Side chains at the interface of a nanobody and a bacterial adenylyltransferase

The target was a probable bacterial nicotinate-nucleotide adenylyltransferase. Its site included hydrophobic strand residues (Phe12, Val110, Ile136), a loop around Thr15, a helix bearing His23, and a charged stretch from Glu191 to Lys197. All structures and effects here came from computation, not experiment.

Target sequence: MDNKKKERAGLFGGTFDPVHLGHLRAAEEIREQLSLDMVYFIPAAIPPHKNTTHTTPSGQRLDMLRLAVAENPRFDICDYELGKSTLSYTVETLRHLNELNPDSDYYFIVGNELFGEIETWKEYRGLFRLANFAVITRPGYSDANEAKLPLALENDFSYYKEKDDVRFYIDKNSKLIAFSKIRGLEISSTEIRRYVKSGRSIKYLVPASVEEYILSNNIYKTEEYL

Starting nanobody: QVQLQESGGGLVQPGGSLTLSCAASGYTGEIVEDGWFRQAPGKENEGVAAIDIDDDTTTYADSVKGRFTISRDNAKDTVYLRMNSLKPEDTAIYYCASEVETFSYFDTKWYWGQGTQVTVSS

Computed backbone of the complex, before any changes:
């Protein structure tokens, strides 16, 4: 009788308004560096800003995410946060996921700048009982040493090892913080929305299917361009 | 740490007016958009009004268009919702929210206030 291997899963939270190739490349690089089985994209609940055809803004972001991940069998979506109409606290999302899948080994994916503010997160010490962390480090996005623990965590985590472009720290419960250096792509959701508003091309900033969805549904355009 | 605090809610008669304000502090990235949202008892959260920081473009829900006005004082980091011709259907908890650009993922994050109650009844 064989024991089943735990699923090693990345959790990639974001607004994804829209999802773009920068998101997809970052997720794929982390998946490979950490040998994850899956990466789950977790779209945050956001308020609607405009009348749209017959879908809500959350529905449009979810549709674009589905299109973006459709051709990667290692990517999927967790829509838990879309069911919440107010604050999305990471600790609540992680609790939910651990209740549903107690045998999964989660890696919460976060940028280095946000991770540097970890002590401002609700119940932040409790997060490390619920998941490992994969911290993205990118040249040019931080003046600080990108591979250093925040001061709040220095007594909880110890240096463990380096492998490839990943520096690992470990706590007494064998939970990991992985500082992952990635190449990535310099693409921004804000820039894409601005380009559409001004009539500029977004080709090759998003998957072709996402581009078609944005254009066909007049997403991010002002009413005077419709 | 981003903090948003609403004020100006209360009880008002139908046809009356209120102005909500939302004081913001602790922004650590570029502000992209501010908005007002509401949740009536037993109903889903809905967007009411939004203002784009770059060009001041405003967006309104059809149910409030012509009656509500969003504005922002950039010097004070304060966003306002002027509500005129209030109806019982406008009764809800009103939340302000800010969209702030995060540079680590090239994405954004929405921050929310605690909410302020608006009740429209005689």
């Amino acid at each position: 009788m064989d024991n089943k291997k735990k699923e090693r899963a990345g959790l990639f939270g974001g607004t994804f308004d829209p999802v773009h190739l920068g998101h997809l490349r970052a997720a794929e690089e982390i998946r490979e560096q950490l040998s994850l089985d899956m990466v789950y994209f977790i779209p945050a609940a956001i308020p609607p800003h405009k009348n749209t055809t017959h879908t809500t803004p959350s529905g449009q972001r979810l549709d674009m995410l589905r299109l973006a991940v459709a051709e990667n069998p290692r990517f999927d979506i967790c829509d838990y946060e879309l069911g919440k109409s107010t604050l999305s606290y990471t600790v609540e999302t992680l609790r939910h996921l651990n209740e549903l899948n107690p045998d999964s080994d989660y890696y919460f994916i976060v940028g280095n700048e946000l991770f540097g503010e970890i002590e401002t997160w609700k119940e932040y010490r409790g997060l490390f009982r619920l998941a490992n962390f994969a911290v993205i480090t990118r040249p040019g996005y931080s003046d600080a040493n990108e591979a250093k623990l925040p001061l709040a965590l220095e007594n909880d985590f110890s240096y463990y090892k380096e492998k490839d472009d990943v520096r690992f720290y470990i706590d007494k419960n064998s939970k990991l913080i992985a500082f992952s250096k990635i190449r990535g792509l310099e693409i921004s959701s804000t820039e894409i929305r601005r380009y559409v508003k001004s009539g500029r091309s977004i080709k090759y900033l998003v998957p072709a299917s996402v581009e078609e969805y944005i254009l066909s549904n007049n997403i991010y355009k002002t009413e005077e361009y419709l | 740490q981003v903090q948003l605090q609403e004020s100006g809610g209360g009880l008002v008669q139908p046809g009356g007016s209120l102005t909500l304000s939302c004081a913001a502090s602790g922004y650590t990235g570029e502000i992209v958009e501010d908005g007002w949202f509401r949740q009536a008892p037993g109903k889903e959260n809905e967007g009411v009004a939004a203002i784009d920081i770059d060009d001041d473009t405003t967006t309104y829900a059809d149910s409030v268009k012509g009656r509500f006005t969003i504005s922002r004082d950039n010097a004070k980091d304060t966003v306002y919702l002027r509500m005129n011709s209030l109806k019982p259907e406008d009764t809800a908890i009103y939340y302000c929210a800010s969209e702030v650009e995060t540079f680590s993922y090239f994405d954004t994050k929405w921050y929310w206030g605690q909410g302020t109650q608006v009740t429209v009844s005689s």

Numbering ran sequentially along each chain, not by an antibody scheme. Every mutation was made in the binder, on the running best design.

We begin in CDR3 with Asp107Lys. The aspartate hydrogen-bonded to the backbone of the target's Thr15 and Phe16 and lay against His23. Given this mutation, the variant was expected to bind far more weakly than the starting design. No reliable pose emerged. A long, positive side chain probably could not replace a compact acceptor of backbone hydrogen bonds.

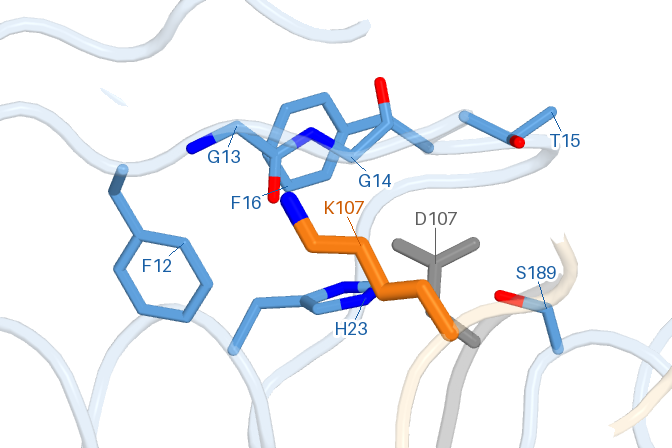
Asp107Lys laid onto the earlier pose near Thr15, Phe16 and His23, with the old side chain gray, the new one orange and target residues blue. Throughout, dashed lines are the polar contacts of just the one model drawn; the discussion ignores those that don't recur across predictions.

Next came Asp55Asn with Phe106Thr. In CDR2, Asp55 formed a salt bridge with the target's Lys197, while in CDR3, Phe106 rested against its Arg138, Tyr141 and Ile187. The predicted binding outcome was a loss. The pose shifted, Asn55 held no lasting contact, and Thr106 moved to the target's Phe12 and Val110. Losing either the charge or the ring could have been responsible.

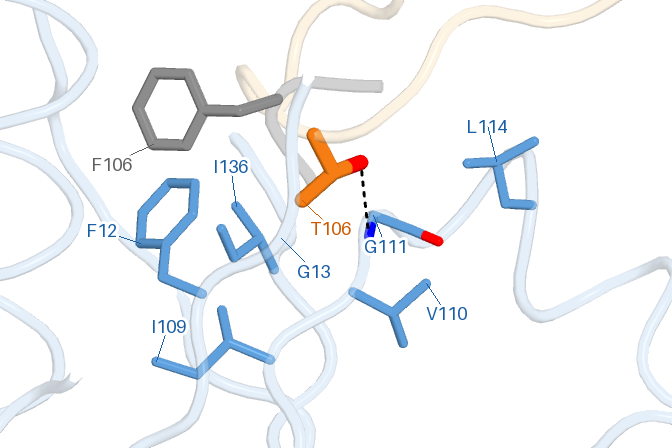
Phe106Thr near the target's Phe12, Val110 and Gly111, with the old binder laid onto the new pose.

Phe103Asn with Phe106Glu replaced that same ring and another in CDR3, which leaned on the target's Tyr141. Our calculations indicated that the pair was roughly neutral toward complex formation. In a shifted pose, the Asn103 backbone bonded to the target's Glu113, and Glu106 to the backbone of its Gly111. New polar contacts may have offset the lost packing.

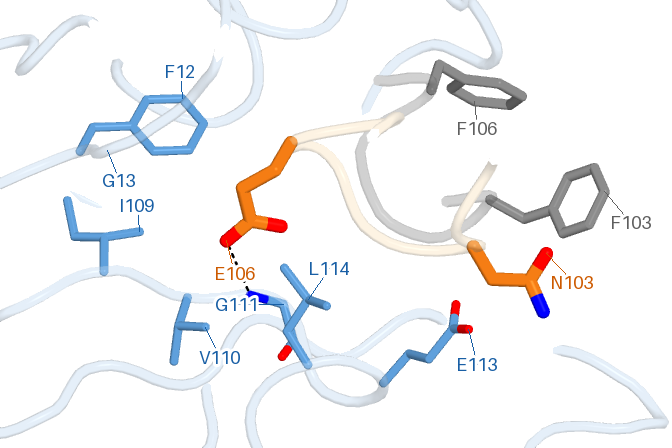
Phe103Asn and Phe106Glu near the target's Gly111 and Glu113, with the old binder laid onto the new pose.

Tyr105Ser was then paired with Phe106Leu. The tyrosine, also in CDR3, packed against the target's Phe12 and Ile136. The modeled complex suggested little change in binding. The pose moved again, placing Ser105 by the target's Ser188 and Leu106 against its His23, Ala26 and Ile136. Leucine perhaps supplied some of the hydrophobic contact that tyrosine had provided.

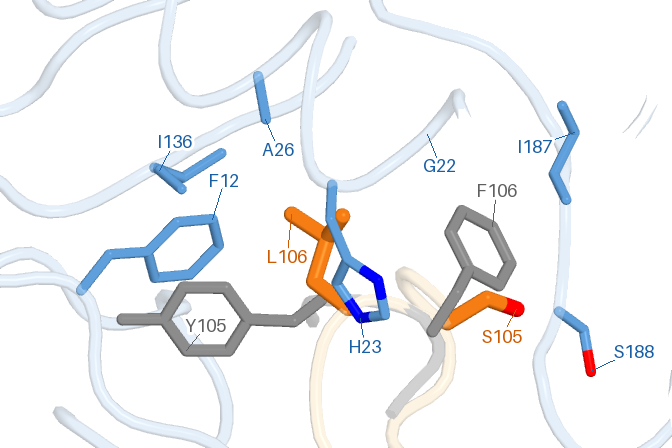
Tyr105Ser and Phe106Leu with the target's His23, Ala26, Ile136 and Ser188.

Glu30Arg changed a CDR1 residue that had no stable contact. The variant was expected to surpass the running best in binding, and it was carried forward. Arg30 sat near the target's Arg194, a like charge, while the binder's Trp110 gained contact with the target's Thr55 and its Glu101 lost a hydrogen bond to Ser188. These contacts did not explain the gain.

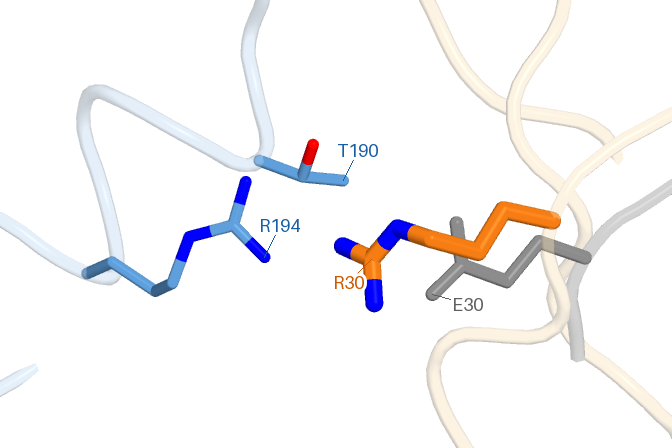
Glu30Arg with the target's Thr190 and Arg194.

On that background came Tyr105Gly with Phe106Met. Tyr105 now packed on the target's Phe12, Val110 and Ile136 and bonded to nearby backbone, while Phe106 lay along its Arg138 and Ile187. The computed binding outcome was a loss. In a shifted pose, Gly105 only grazed the target, and Met106 met its Gly22 and His23. Glycine may have made the loop too flexible, though it was not tested alone.

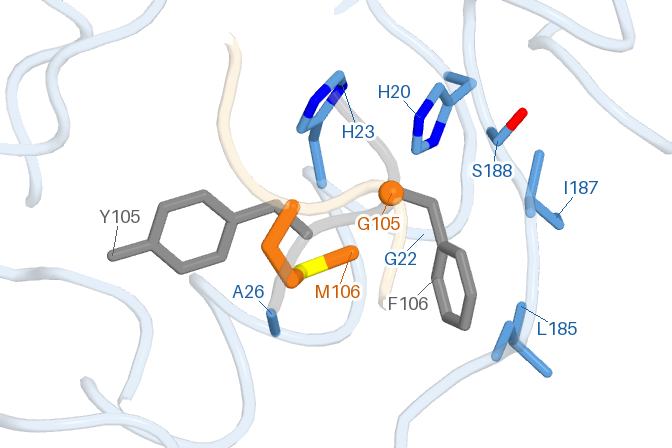
Tyr105Gly and Phe106Met with the target's Gly22, His23 and Ser188.

Asp107Asn altered the aspartate that bonded to the target's His23 and to the backbone of Thr15 and Phe16. Our calculations indicated that it disfavored complex formation. The pose changed, and Asn107 went instead to the target's Gly111 and Leu114. Asparagine has nearly the same shape, so this result, together with the lysine, suggested that the site needed the negative charge.

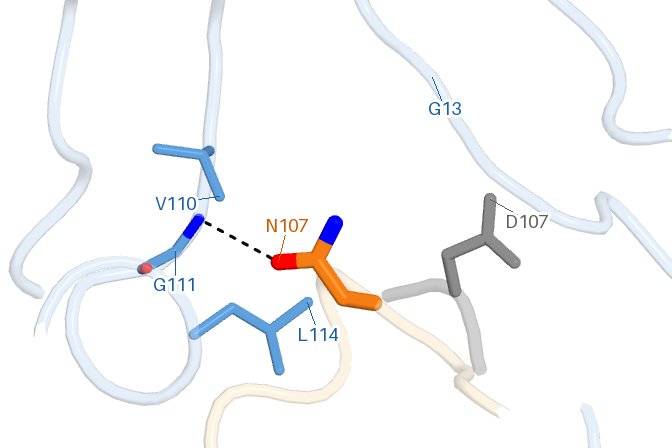
Asp107Asn near the target's Gly111 and Leu114, with the old binder laid onto the new pose.

Tyr105Ser, alone this time, removed the ring from the target's Phe12, Val110 and Ile136. The modeled complex suggested that binding stayed about the same. Ser105 made a backbone hydrogen bond to the target's Ser188. Despite its extensive contacts, the tyrosine appeared dispensable.

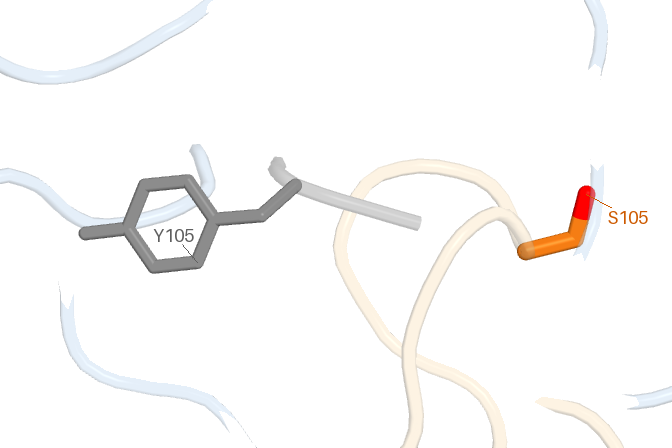
Tyr105Ser with the old binder laid onto the new pose and no target residue close enough to draw.

Glu99Asp shortened a CDR3 residue that formed a salt bridge with the target's Arg193 and sat near its Asp17. The variant was expected to fall far short of the running best in binding, and it had no dependable pose. The charge was unchanged, so the likely problem was reach: one methylene fewer may have put the arginine too far away.

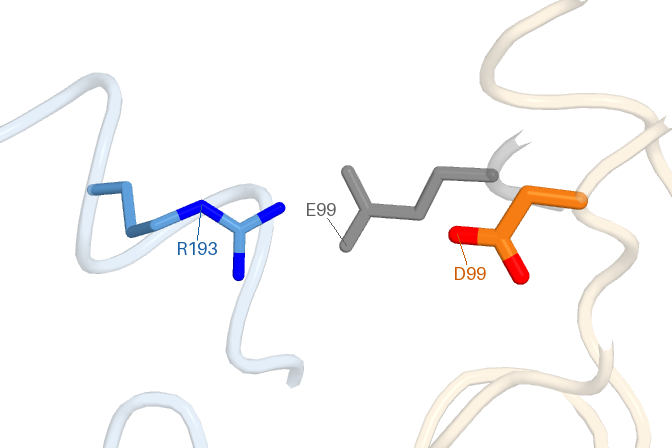
Glu99Asp with the target's Arg193.

Arg30Gln and Glu33Tyr came together in CDR1. Arg30 was near the target's Arg194, and Glu33 only brushed its Thr53, His54 and Thr55. The predicted binding outcome was a wash. Gln30 made no persistent contact, and Tyr33 packed on the target's His54, while the binder's Thr59 let go of the target's Thr52. Gains and losses may have canceled.

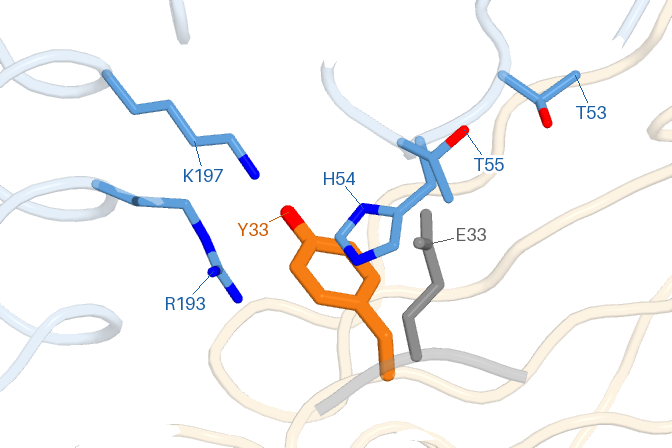
Glu33Tyr with the target's Thr53, His54 and Thr55.

Back in CDR3, Thr102Val was combined with Phe106Met. Thr102 skimmed the target's Glu113 and Leu114, and Phe106 still lay against its Arg138 and Ile187. Our calculations indicated that the pair favored complex formation, and both were kept. Val102 packed on the target's Leu114. Met106 settled against its Gly22, His23 and Ala26 while preserving backbone bonds to His20 and Ser189, and the binder's Phe103 moved onto the target's Phe12 and Val110. Better hydrophobic fit was a plausible reason, but neither mutation could be credited alone.

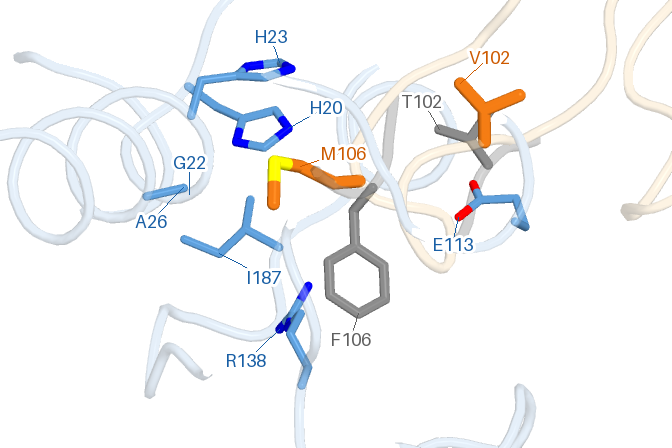
Thr102Val and Phe106Met with the target's Gly22, His23, Ala26 and Glu113.

Then came Asp34Thr with Tyr105Arg. Asp34, in CDR1, had no regular contact, and Tyr105 by now touched the target's Tyr141 and Ser188. The modeled complex suggested tighter binding, and this mutant became the running best. Thr34 likewise made no regular contact. Arg105 formed a salt bridge with the target's Glu191 and a backbone bond to Ser188, despite the nearby Arg194. The bridge may have helped, but so might removing the charge at binder position 34.

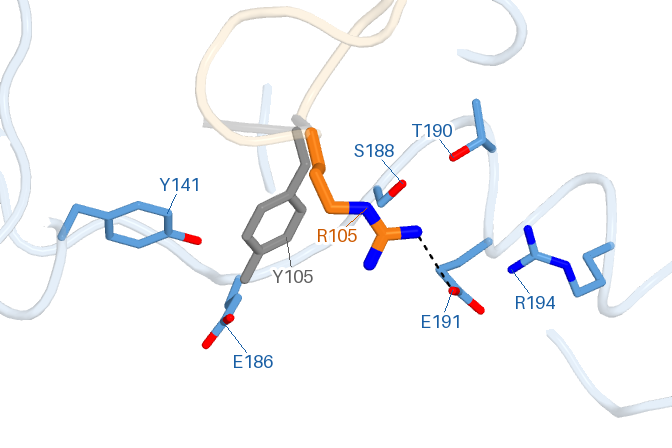
Tyr105Arg with the target's Tyr141, Ser188, Glu191 and Arg194.

Met106Ile replaced the side chain nestled against the target's Gly22, His23 and Ala26. The variant was expected to bind less well than the running best. Ile106 kept its backbone bonds but traded Gly22 and Ala26 for packing on His20 and Arg138, and the binder's Arg105 lost its bond to Ser188. A shorter side chain, branched near the backbone, probably followed the helix less well.

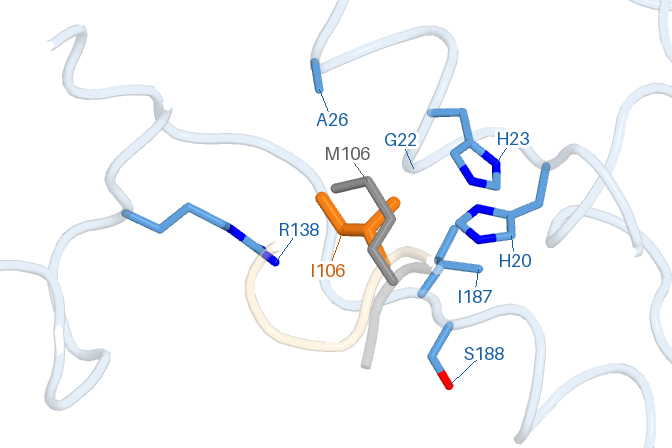
Met106Ile with the target's His20, Gly22, His23, Ala26 and Arg138.

Arg105Lys changed the residue paired with the target's Glu191. The computed binding outcome was essentially even, so arginine stayed. Lys105 retained the backbone bond to Ser188 but lost both the salt bridge and the close approach to the target's Arg194. Either attraction and repulsion had roughly balanced, or the bridge mattered little.

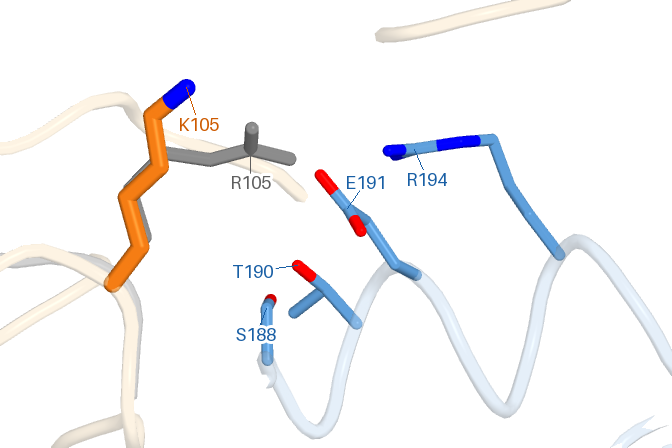
Arg105Lys with the target's Ser188, Glu191 and Arg194.

The best design overall carried Glu30Arg, Asp34Thr, Thr102Val, Tyr105Arg and Phe106Met. It was predicted to bind far better than the start, with a confidently modeled interface.

Final nanobody: QVQLQESGGGLVQPGGSLTLSCAASGYTGRIVETGWFRQAPGKENEGVAAIDIDDDTTTYADSVKGRFTISRDNAKDTVYLRMNSLKPEDTAIYYCASEVEVFSRMDTKWYWGQGTQVTVSS

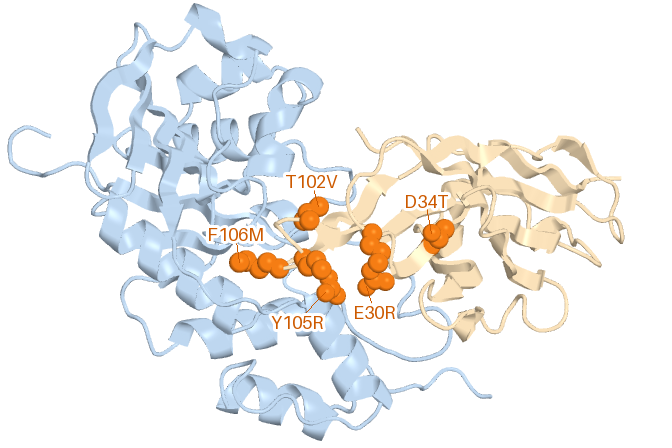
The whole final complex, with the target pale blue, the binder pale orange and the side chains that differ from the start as orange spheres.

So what did this target want? Above all, the predictions favored two acidic binder residues: Asp107 against the target's Thr15, Phe16 and His23, and Glu99 reaching its Arg193. They disfavored neutralizing or reversing the first charge and shortening the second side chain. The binder's Asp52, Asp54 and Asp55 also paired with the target's Arg194 and Lys197, though none was tested alone.

Within CDR3, the predictions favored a hydrophobic set: Val102 on the target's Leu114, Phe103 on its Phe12 and Val110, and a flexible Met106 along its His23 helix, with the loop backbone bonded to His20 and Ser189. Isoleucine at 106 was disfavored, as were the combinations containing Gly105 or Asn55 with Thr106. Binder position 105 was otherwise tolerant, with serine matching tyrosine and lysine matching arginine. At binder position 30, arginine was preferred to glutamate, for reasons the contacts left open.